Designing an antibody against 8-oxo-dGTP diphosphatase

A tryptophan set in a helix is the most distinctive residue of this site on 8-oxo-dGTP diphosphatase, from an unclassified member of the Acidobacteriota. Much of the remaining surface consists of loops that mix charged and nonpolar side chains.

The target sequence: MVIDVVAAVIRRDGKILITQRLDDVDLARLWEFPGGKVEAGESFEVALQREILEELGVEIRIHEEFFTTEHDYITKSVRLHFYVCTILRGEPAPLAVADLRWIRPDELWNFEFPPADADLIARLARDVR

The starting antibody Fv: VH: EVQLLESGGGLVQPGGSLRLSCAASGFTRDHGRMSWVRQAPGKGLEWVSAISGPGDSTYYADSVKGRFTISRDNSKNTLYLQMNSLRAEDTAVYYCAKYDRSTMTLGFWGQGTLVTVSS VL: DIVMTQSPDSLAVSLGERATINCKSSQSLLESFYEISLLAWYQQKPGQPPKLLIYWALKRHSGVPDRFSGSGSGTDFTLTISSLQAEDVAVYYCQQTYSSPFTFGQGTKVEIK

Modelled complex:
Amino acid sequence: MVIDVVAAVIRRDGKILITQRLDDVDLARLWEFPGGKVEAGESFEVALQREILEELGVEIRIHEEFFTTEHDYITKSVRLHFYVCTILRGEPAPLAVADLRWIRPDELWNFEFPPADADLIARLARDVR
Amino acid sequence: EVQLLESGGGLVQPGGSLRLSCAASGFTRDHGRMSWVRQAPGKGLEWVSAISGPGDSTYYADSVKGRFTISRDNSKNTLYLQMNSLRAEDTAVYYCAKYDRSTMTLGFWGQGTLVTVSS
Amino acid sequence: DIVMTQSPDSLAVSLGERATINCKSSQSLLESFYEISLLAWYQQKPGQPPKLLIYWALKRHSGVPDRFSGSGSGTDFTLTISSLQAEDVAVYYCQQTYSSPFTFGQGTKVEIK
Repeated sequence: MVIDVVAAVIRRDGKILITQRLDDVDLARLWEFPGGKVEAGESFEVALQREILEELGVEIRIHEEFFTTEHDYITKSVRLHFYVCTILRGEPAPLAVADLRWIRPDELWNFEFPPADADLIARLARDVR
Repeated sequence: EVQLLESGGGLVQPGGSLRLSCAASGFTRDHGRMSWVRQAPGKGLEWVSAISGPGDSTYYADSVKGRFTISRDNSKNTLYLQMNSLRAEDTAVYYCAKYDRSTMTLGFWGQGTLVTVSS
Repeated sequence: DIVMTQSPDSLAVSLGERATINCKSSQSLLESFYEISLLAWYQQKPGQPPKLLIYWALKRHSGVPDRFSGSGSGTDFTLTISSLQAEDVAVYYCQQTYSSPFTFGQGTKVEIK
């Protein structure tokens, strides 16, 4: 089973916004790029706008530059669709996430992300260095 | 590839202090969570402490809480364990271990450094 | 803290025979979105650090021989060595990485009978 997930690489002032999972029982709490599962009948852009508004309370501009990857788990695969974004309106707040941070791309390796994000992190960190 | 090298172990009297270091090299620049795990002679593995990638969250086993302080310097790829008020039961080989994001486990281990607390 | 309990404490098995080690956790280790159990198995030989064998309860780490397999989900887990070899004499540990502290089982010593 493959599930589609959309995620935003939100850029501002040379930094990228990352969020921490809400209700994560792992005390190290994994970090993510904000986003979520695409619902039935929903376009990827509509899903991304919906998730970002829910999690962060902002409206975003979705740029055409994106990256797609797939990661296999035991019973399912996750297909991640990453979009480069900027904020159109609002200031991000942790509405449905435990925390948020603006970090430089070269700091990404300091944070624990799910295995599925590894290729994106490598690309983003390499492009700075 | 990935190498973790502990140092700073030795013989110390009860009530004394030691500072352990773990130098990390040869990995994919993943500065994720790191941990100290110890093993008393002839005993099993005991998780001691962990620190988040950024260094701003720290975790301790109850047996060491208030006596040990974990820290890291990401610019030097080095993990530290400051051990104060040492007791005989702290005698162990201390391993440095690094979280491997691809397996979500402690996938990388050093060879360990021996701490002996004895009169 | 999540308590990890292994059984047996020690096990003697003839060369070429099956060795079975059990591990129970005091709570479920199942991560519900990905449907993976955050349970690892390690092998430790004398004078050496632990070596990862199995992750997510079921996945064999690269370079680990096919005779090692993991099974179980949630709270009950098993490590199986299908045909014990001389180099498999070691102490085996389960560990949860579901929540800190990432606790270990007490270990199971495997010997040749």

Numbering is sequential along each chain and follows no antibody scheme. All structures and effects on binding here are computed estimates, and none has been measured.

At the start, the heavy chain meets target W109 through E112, along with target R101 and P115. The light chain mainly covers target Y73 through K76. Each variant is made from the parent, the best design so far.

1. Is predicted binding worse or better with light-chain Y34W? Worse. In the parent, this CDR-L1 tyrosine rests against target Y73, V78 and P114. Tryptophan may be too bulky for that space, but the variant yields no reliable structure to confirm this.

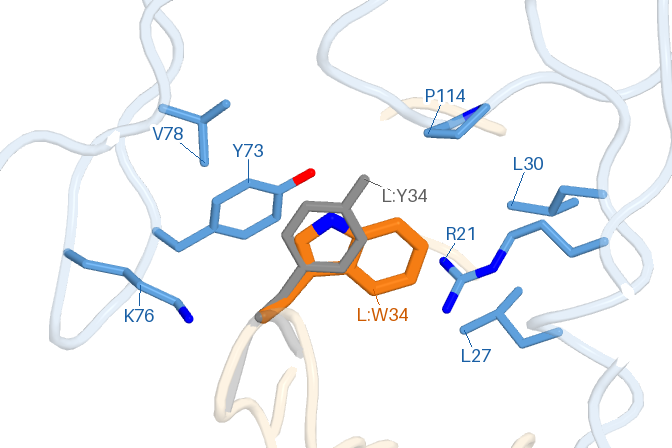
Light-chain Y34W, with the old side chain in gray, the new one in orange, and target residues including Y73, V78 and P114 in blue. Dashes in these pictures mark polar contacts in a single prediction; only those that persist from model to model count as bonds in the text.

2. Is modelled binding preserved, improved, or reduced following heavy-chain D30N and R33S with light-chain S100A? Reduced. In the parent's CDR-H1, D30 lies against target W109, while R33 makes a salt bridge and a backbone hydrogen bond to target E112. Light-chain S100 only grazes target L27. Removing the arginine's charge is a plausible cause, but the new arrangement is uncertain and no mutation is isolated.

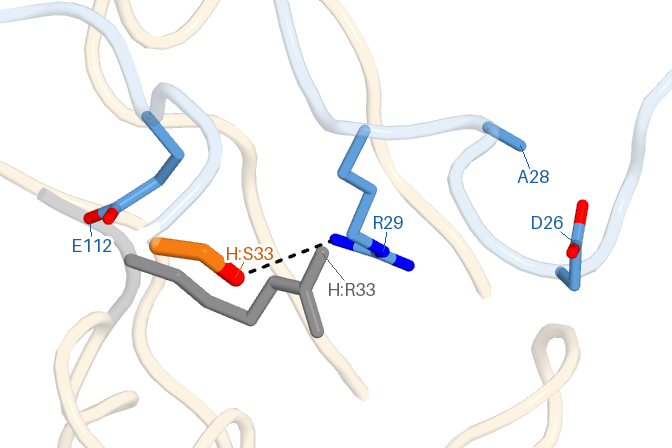
Heavy-chain R33S beside target D26, A28, R29 and E112.

3. Is heavy-chain Y99W expected to be a gain-of-affinity mutation? Yes, predicted affinity improves. Both rings at this CDR-H3 position press against target E112. The broader indole may cover it more fully, although the unchanged contact does not itself explain the gain. This variant becomes the parent.

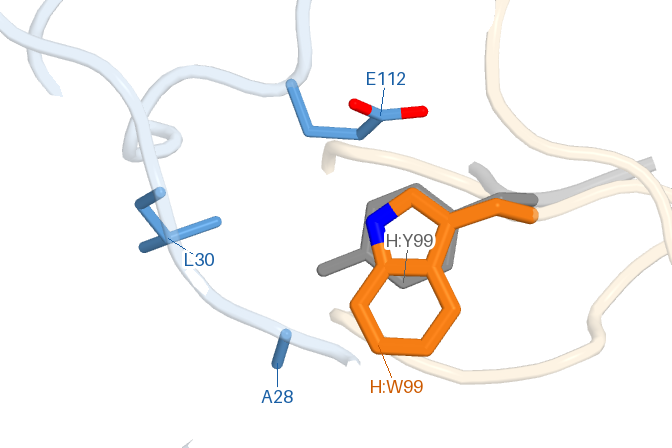
Heavy-chain Y99W beside target A28, L30 and E112.

4. Is computed binding worse or better with heavy-chain P54A? Neither; it is about the same. In CDR-H2, proline's contact with target F111 gives way to a hydrogen bond between the alanine backbone and that of target N110. Heavy-chain W99 also loses touch with target E112. The gain and losses may cancel, and the parent keeps proline.

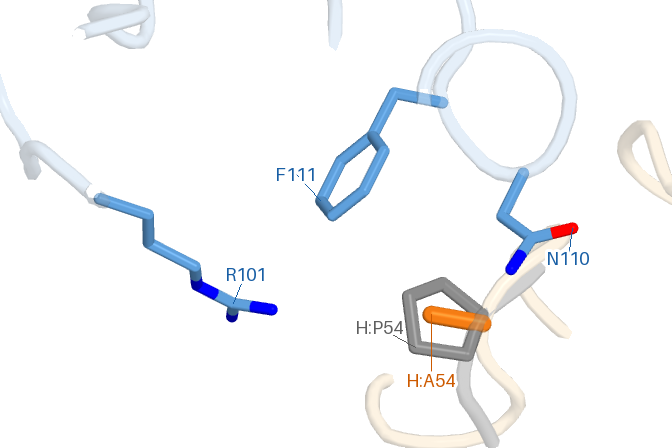
Heavy-chain P54A near target R101, N110 and F111.

5. Is predicted binding preserved, improved, or reduced following heavy-chain D56Y with light-chain Y34D and T97F? Greatly reduced. Heavy-chain D56Y removes the charge that pairs with target R101. Light-chain Y34D puts a carboxylate where a ring meets target Y73, V78 and P114, and T97F enlarges a CDR-L3 residue with no stable target contact. Any of these could hurt, and the complex is too uncertain to tell which does.

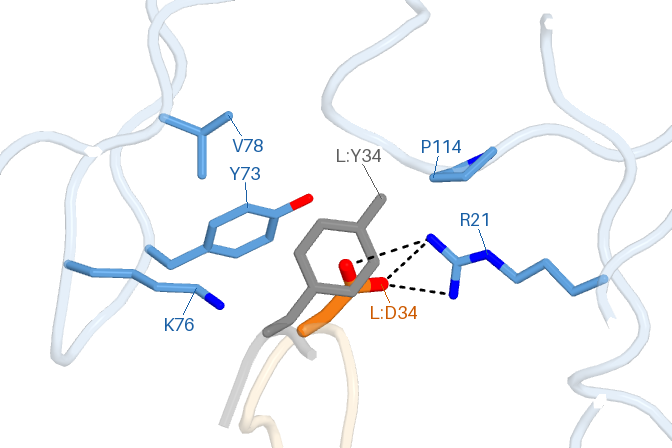
Light-chain Y34D near target Y73, V78 and P114.

6. Is light-chain Y34P a gain-of-affinity mutation in the model? No, it reduces predicted affinity. Proline still touches target Y73 but gives up V78 and P114. Light-chain F33 moves its backbone hydrogen bond from target K76 to R21 and picks up target V78. Light-chain E35 loses its hydrogen bond to target T75 and its packing against K76. Proline's constrained backbone probably reshapes the loop.

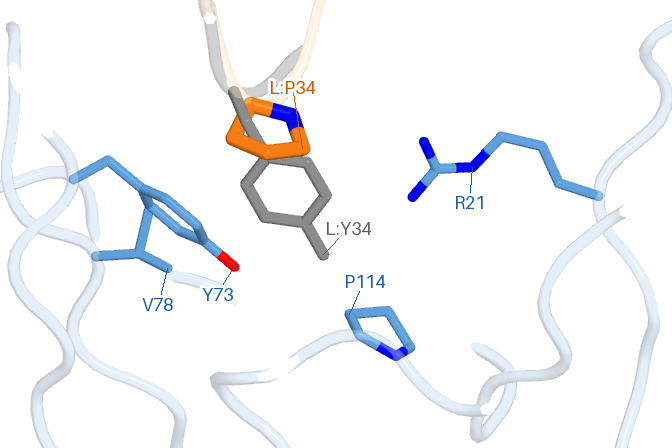
Light-chain Y34P with target R21, Y73, V78 and P114.

7. Is modelled binding worse or better with heavy-chain S52H? Neither; it is essentially unchanged. This CDR-H2 serine has no lasting target contact, whereas histidine lies against target E112 and hydrogen-bonds to it. The cost of stripping water from polar groups may offset the new bond. The parent keeps serine.

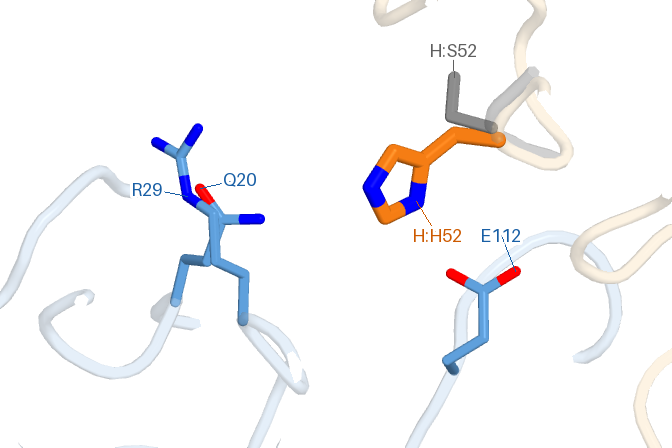
Heavy-chain S52H with target Q20, R29 and E112.

8. Is computed binding preserved, improved, or reduced following light-chain E35H? Reduced. The CDR-L1 glutamate hydrogen-bonds to target T75 and forms a salt bridge with target K76. Histidine, usually uncharged, merely rests against that lysine. Light-chain I36 and K59 also lose target I74, suggesting that the acid helps seat its neighbours.

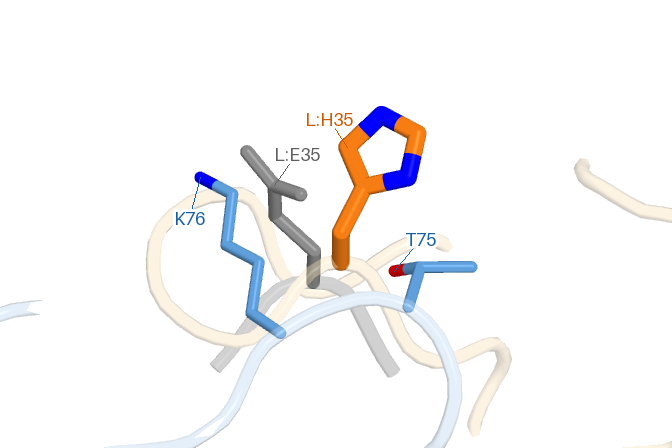
Light-chain E35H beside target T75 and K76.

9. Do heavy-chain S57Y, R101Q and T105S together bring a gain of affinity? Yes, predicted affinity improves. In CDR-H3, R101 leans on target W109 and hydrogen-bonds to the backbone of target W109 and F111. The shorter, neutral glutamine instead bonds to the backbone of target F113 and P114, fitting against both as well as P115 and A118. In CDR-H2, Y57 reaches target R29, where serine has no steady partner. Heavy-chain position 105 makes no consistent contact either way.

Elsewhere, heavy-chain G53 gains a backbone hydrogen bond to target E112, and heavy-chain W99 reaches target L30. Glutamine and tyrosine are both plausible contributors, but their effects cannot be separated. All three mutations enter the parent.

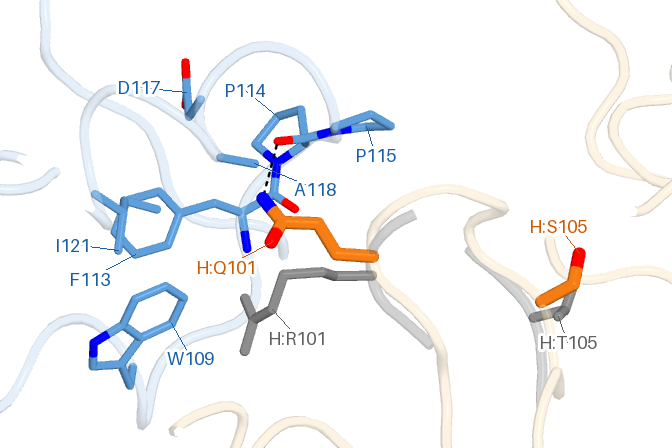
Heavy-chain R101Q and T105S with target W109, F113, P114, P115 and A118.

10. Is predicted binding worse or better with heavy-chain P54A and light-chain L38F? Better. Proline touches target N110 and F111; alanine keeps F111 and bonds backbone to backbone with N110. In CDR-L1, leucine only brushes target L27, while the larger phenylalanine settles against it. Heavy-chain Y57 adds a hydrogen bond to target Q20, and heavy-chain M104 meets target L30. The earlier neutral result for P54A points toward L38F, but it comes from a different parent, so the credit remains uncertain. Both mutations are carried forward.

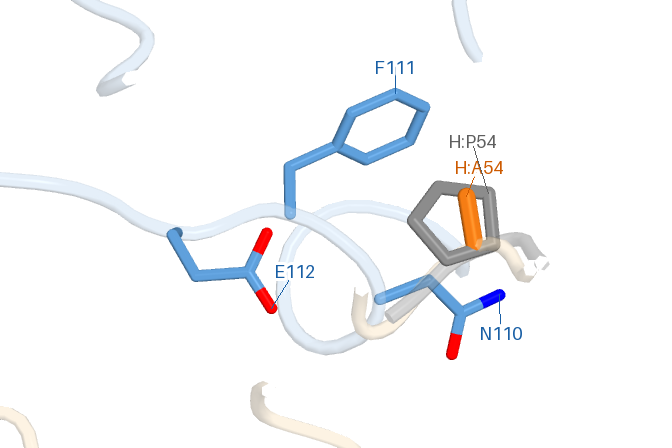
Heavy-chain P54A beside target N110, F111 and E112.

11. Is modelled binding preserved, improved, or reduced following heavy-chain R33S and A54G? Sharply reduced. Both positions keep their backbone hydrogen bonds, but serine loses target A28 and glycine loses target F111. Heavy-chain W99 also parts from target L30 and E112, and heavy-chain Q101 no longer packs against target P114. Heavy-chain R33 has no salt bridge in this parent, so lost packing seems the likelier explanation, with each mutation's share unknown.

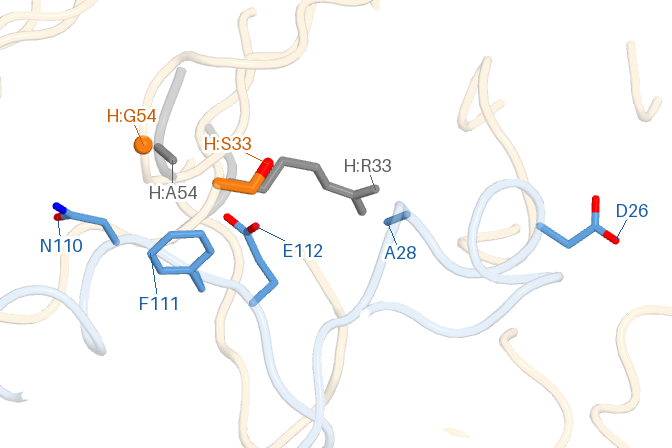
Heavy-chain R33S and A54G with target A28, N110, F111 and E112.

12. Do heavy-chain S52H and Y59D with light-chain Y34P bring a gain of affinity? No, predicted affinity falls steeply. Histidine contacts target R29 and E112, where serine only skims E112. Aspartate, despite its complementary charge, loses the hydrogen bond and packing that heavy-chain Y59 offers target R29. Proline keeps target Y73 but loses L30.

Heavy-chain R33 gains a salt bridge to target E112 as heavy-chain G53 loses its bond there. Target K76 loses its hydrogen bond from light-chain F33 and its packing with light-chain E35. The losses across both chains apparently outweigh the gains, which include light-chain F33 touching target I3 and V78.

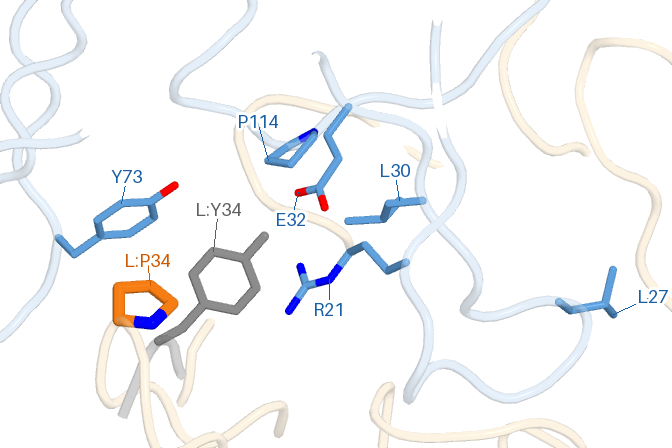
Light-chain Y34P near target L27, L30, Y73 and P114.

13. Is computed binding worse or better with light-chain Y34P alone in this parent? Worse. Proline again keeps target Y73 and loses L30, and the same light-chain F33 and E35 contacts with target K76 disappear. The drop is smaller than in the previous variant, suggesting that one or both heavy-chain mutations there add harm.

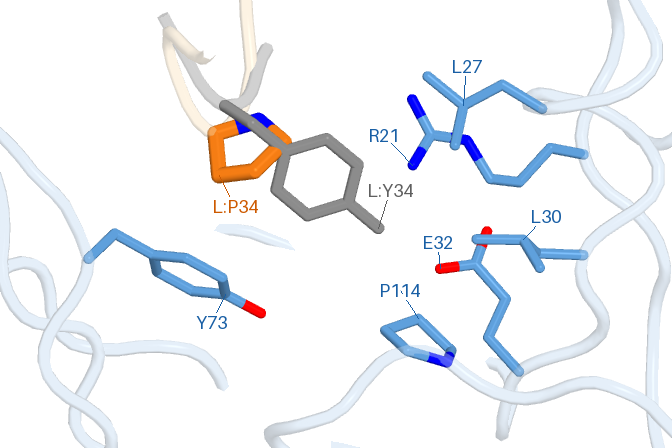
Light-chain Y34P with target R21, L30, Y73 and P114.

14. Is predicted binding preserved, improved, or reduced following heavy-chain A54T? Preserved. Threonine retains the backbone bond to target N110 and the contact with F111, and adds packing against N110. Light-chain I36 meanwhile loses target I74. There appears to be room for a small branched side chain but no net benefit, so alanine stays.

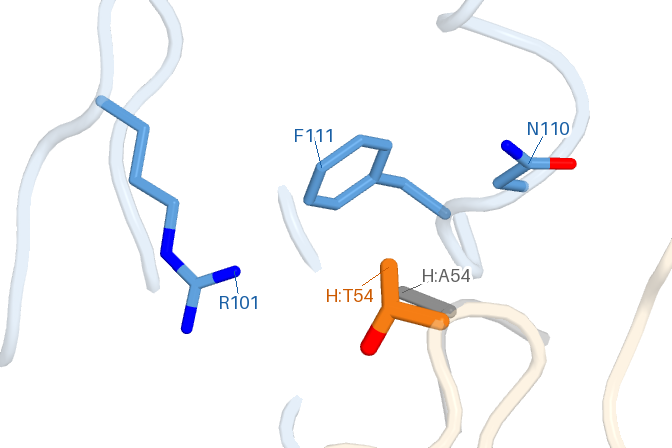
Heavy-chain A54T near target R101, N110 and F111.

The best design is variant 10, carrying heavy-chain P54A, S57Y, Y99W, R101Q and T105S with light-chain L38F. It is predicted to bind far better than the start, although confidence in its modelled interface is moderate.

Its sequence: VH: EVQLLESGGGLVQPGGSLRLSCAASGFTRDHGRMSWVRQAPGKGLEWVSAISGAGDYTYYADSVKGRFTISRDNSKNTLYLQMNSLRAEDTAVYYCAKWDQSTMSLGFWGQGTLVTVSS VL: DIVMTQSPDSLAVSLGERATINCKSSQSLLESFYEISFLAWYQQKPGQPPKLLIYWALKRHSGVPDRFSGSGSGTDFTLTISSLQAEDVAVYYCQQTYSSPFTFGQGTKVEIK

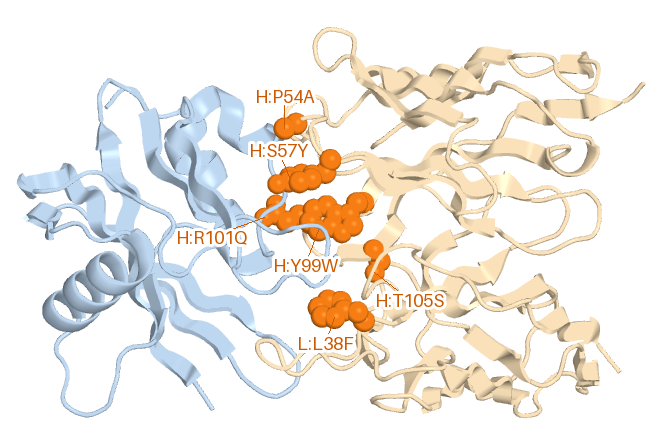
The whole final complex, with the target in pale blue, the binder in pale orange, and side chains that differ from the start as orange spheres.

On the heavy chain, the predictions favor large side chains, R33 and W99, against target A28 and E112. The best design also places tyrosines 57 and 59 against target R29, acidic D56 opposite target R101, and the Q101 amide along the backbone of target F113 and P114, though none of these is tested alone. Heavy-chain position 54 accepts proline, alanine or threonine, each of which touches target F111.

On the light chain, the predictions favor Y34 against target L30 and Y73, acidic E35 beside target T75 and K76, and probably aromatic F38 against target L27. They argue against tryptophan or proline at light-chain 34, histidine at light-chain 35, and shrinking heavy-chain 33 and 54 together. An extra hydrogen bond alone does not assure a predicted gain.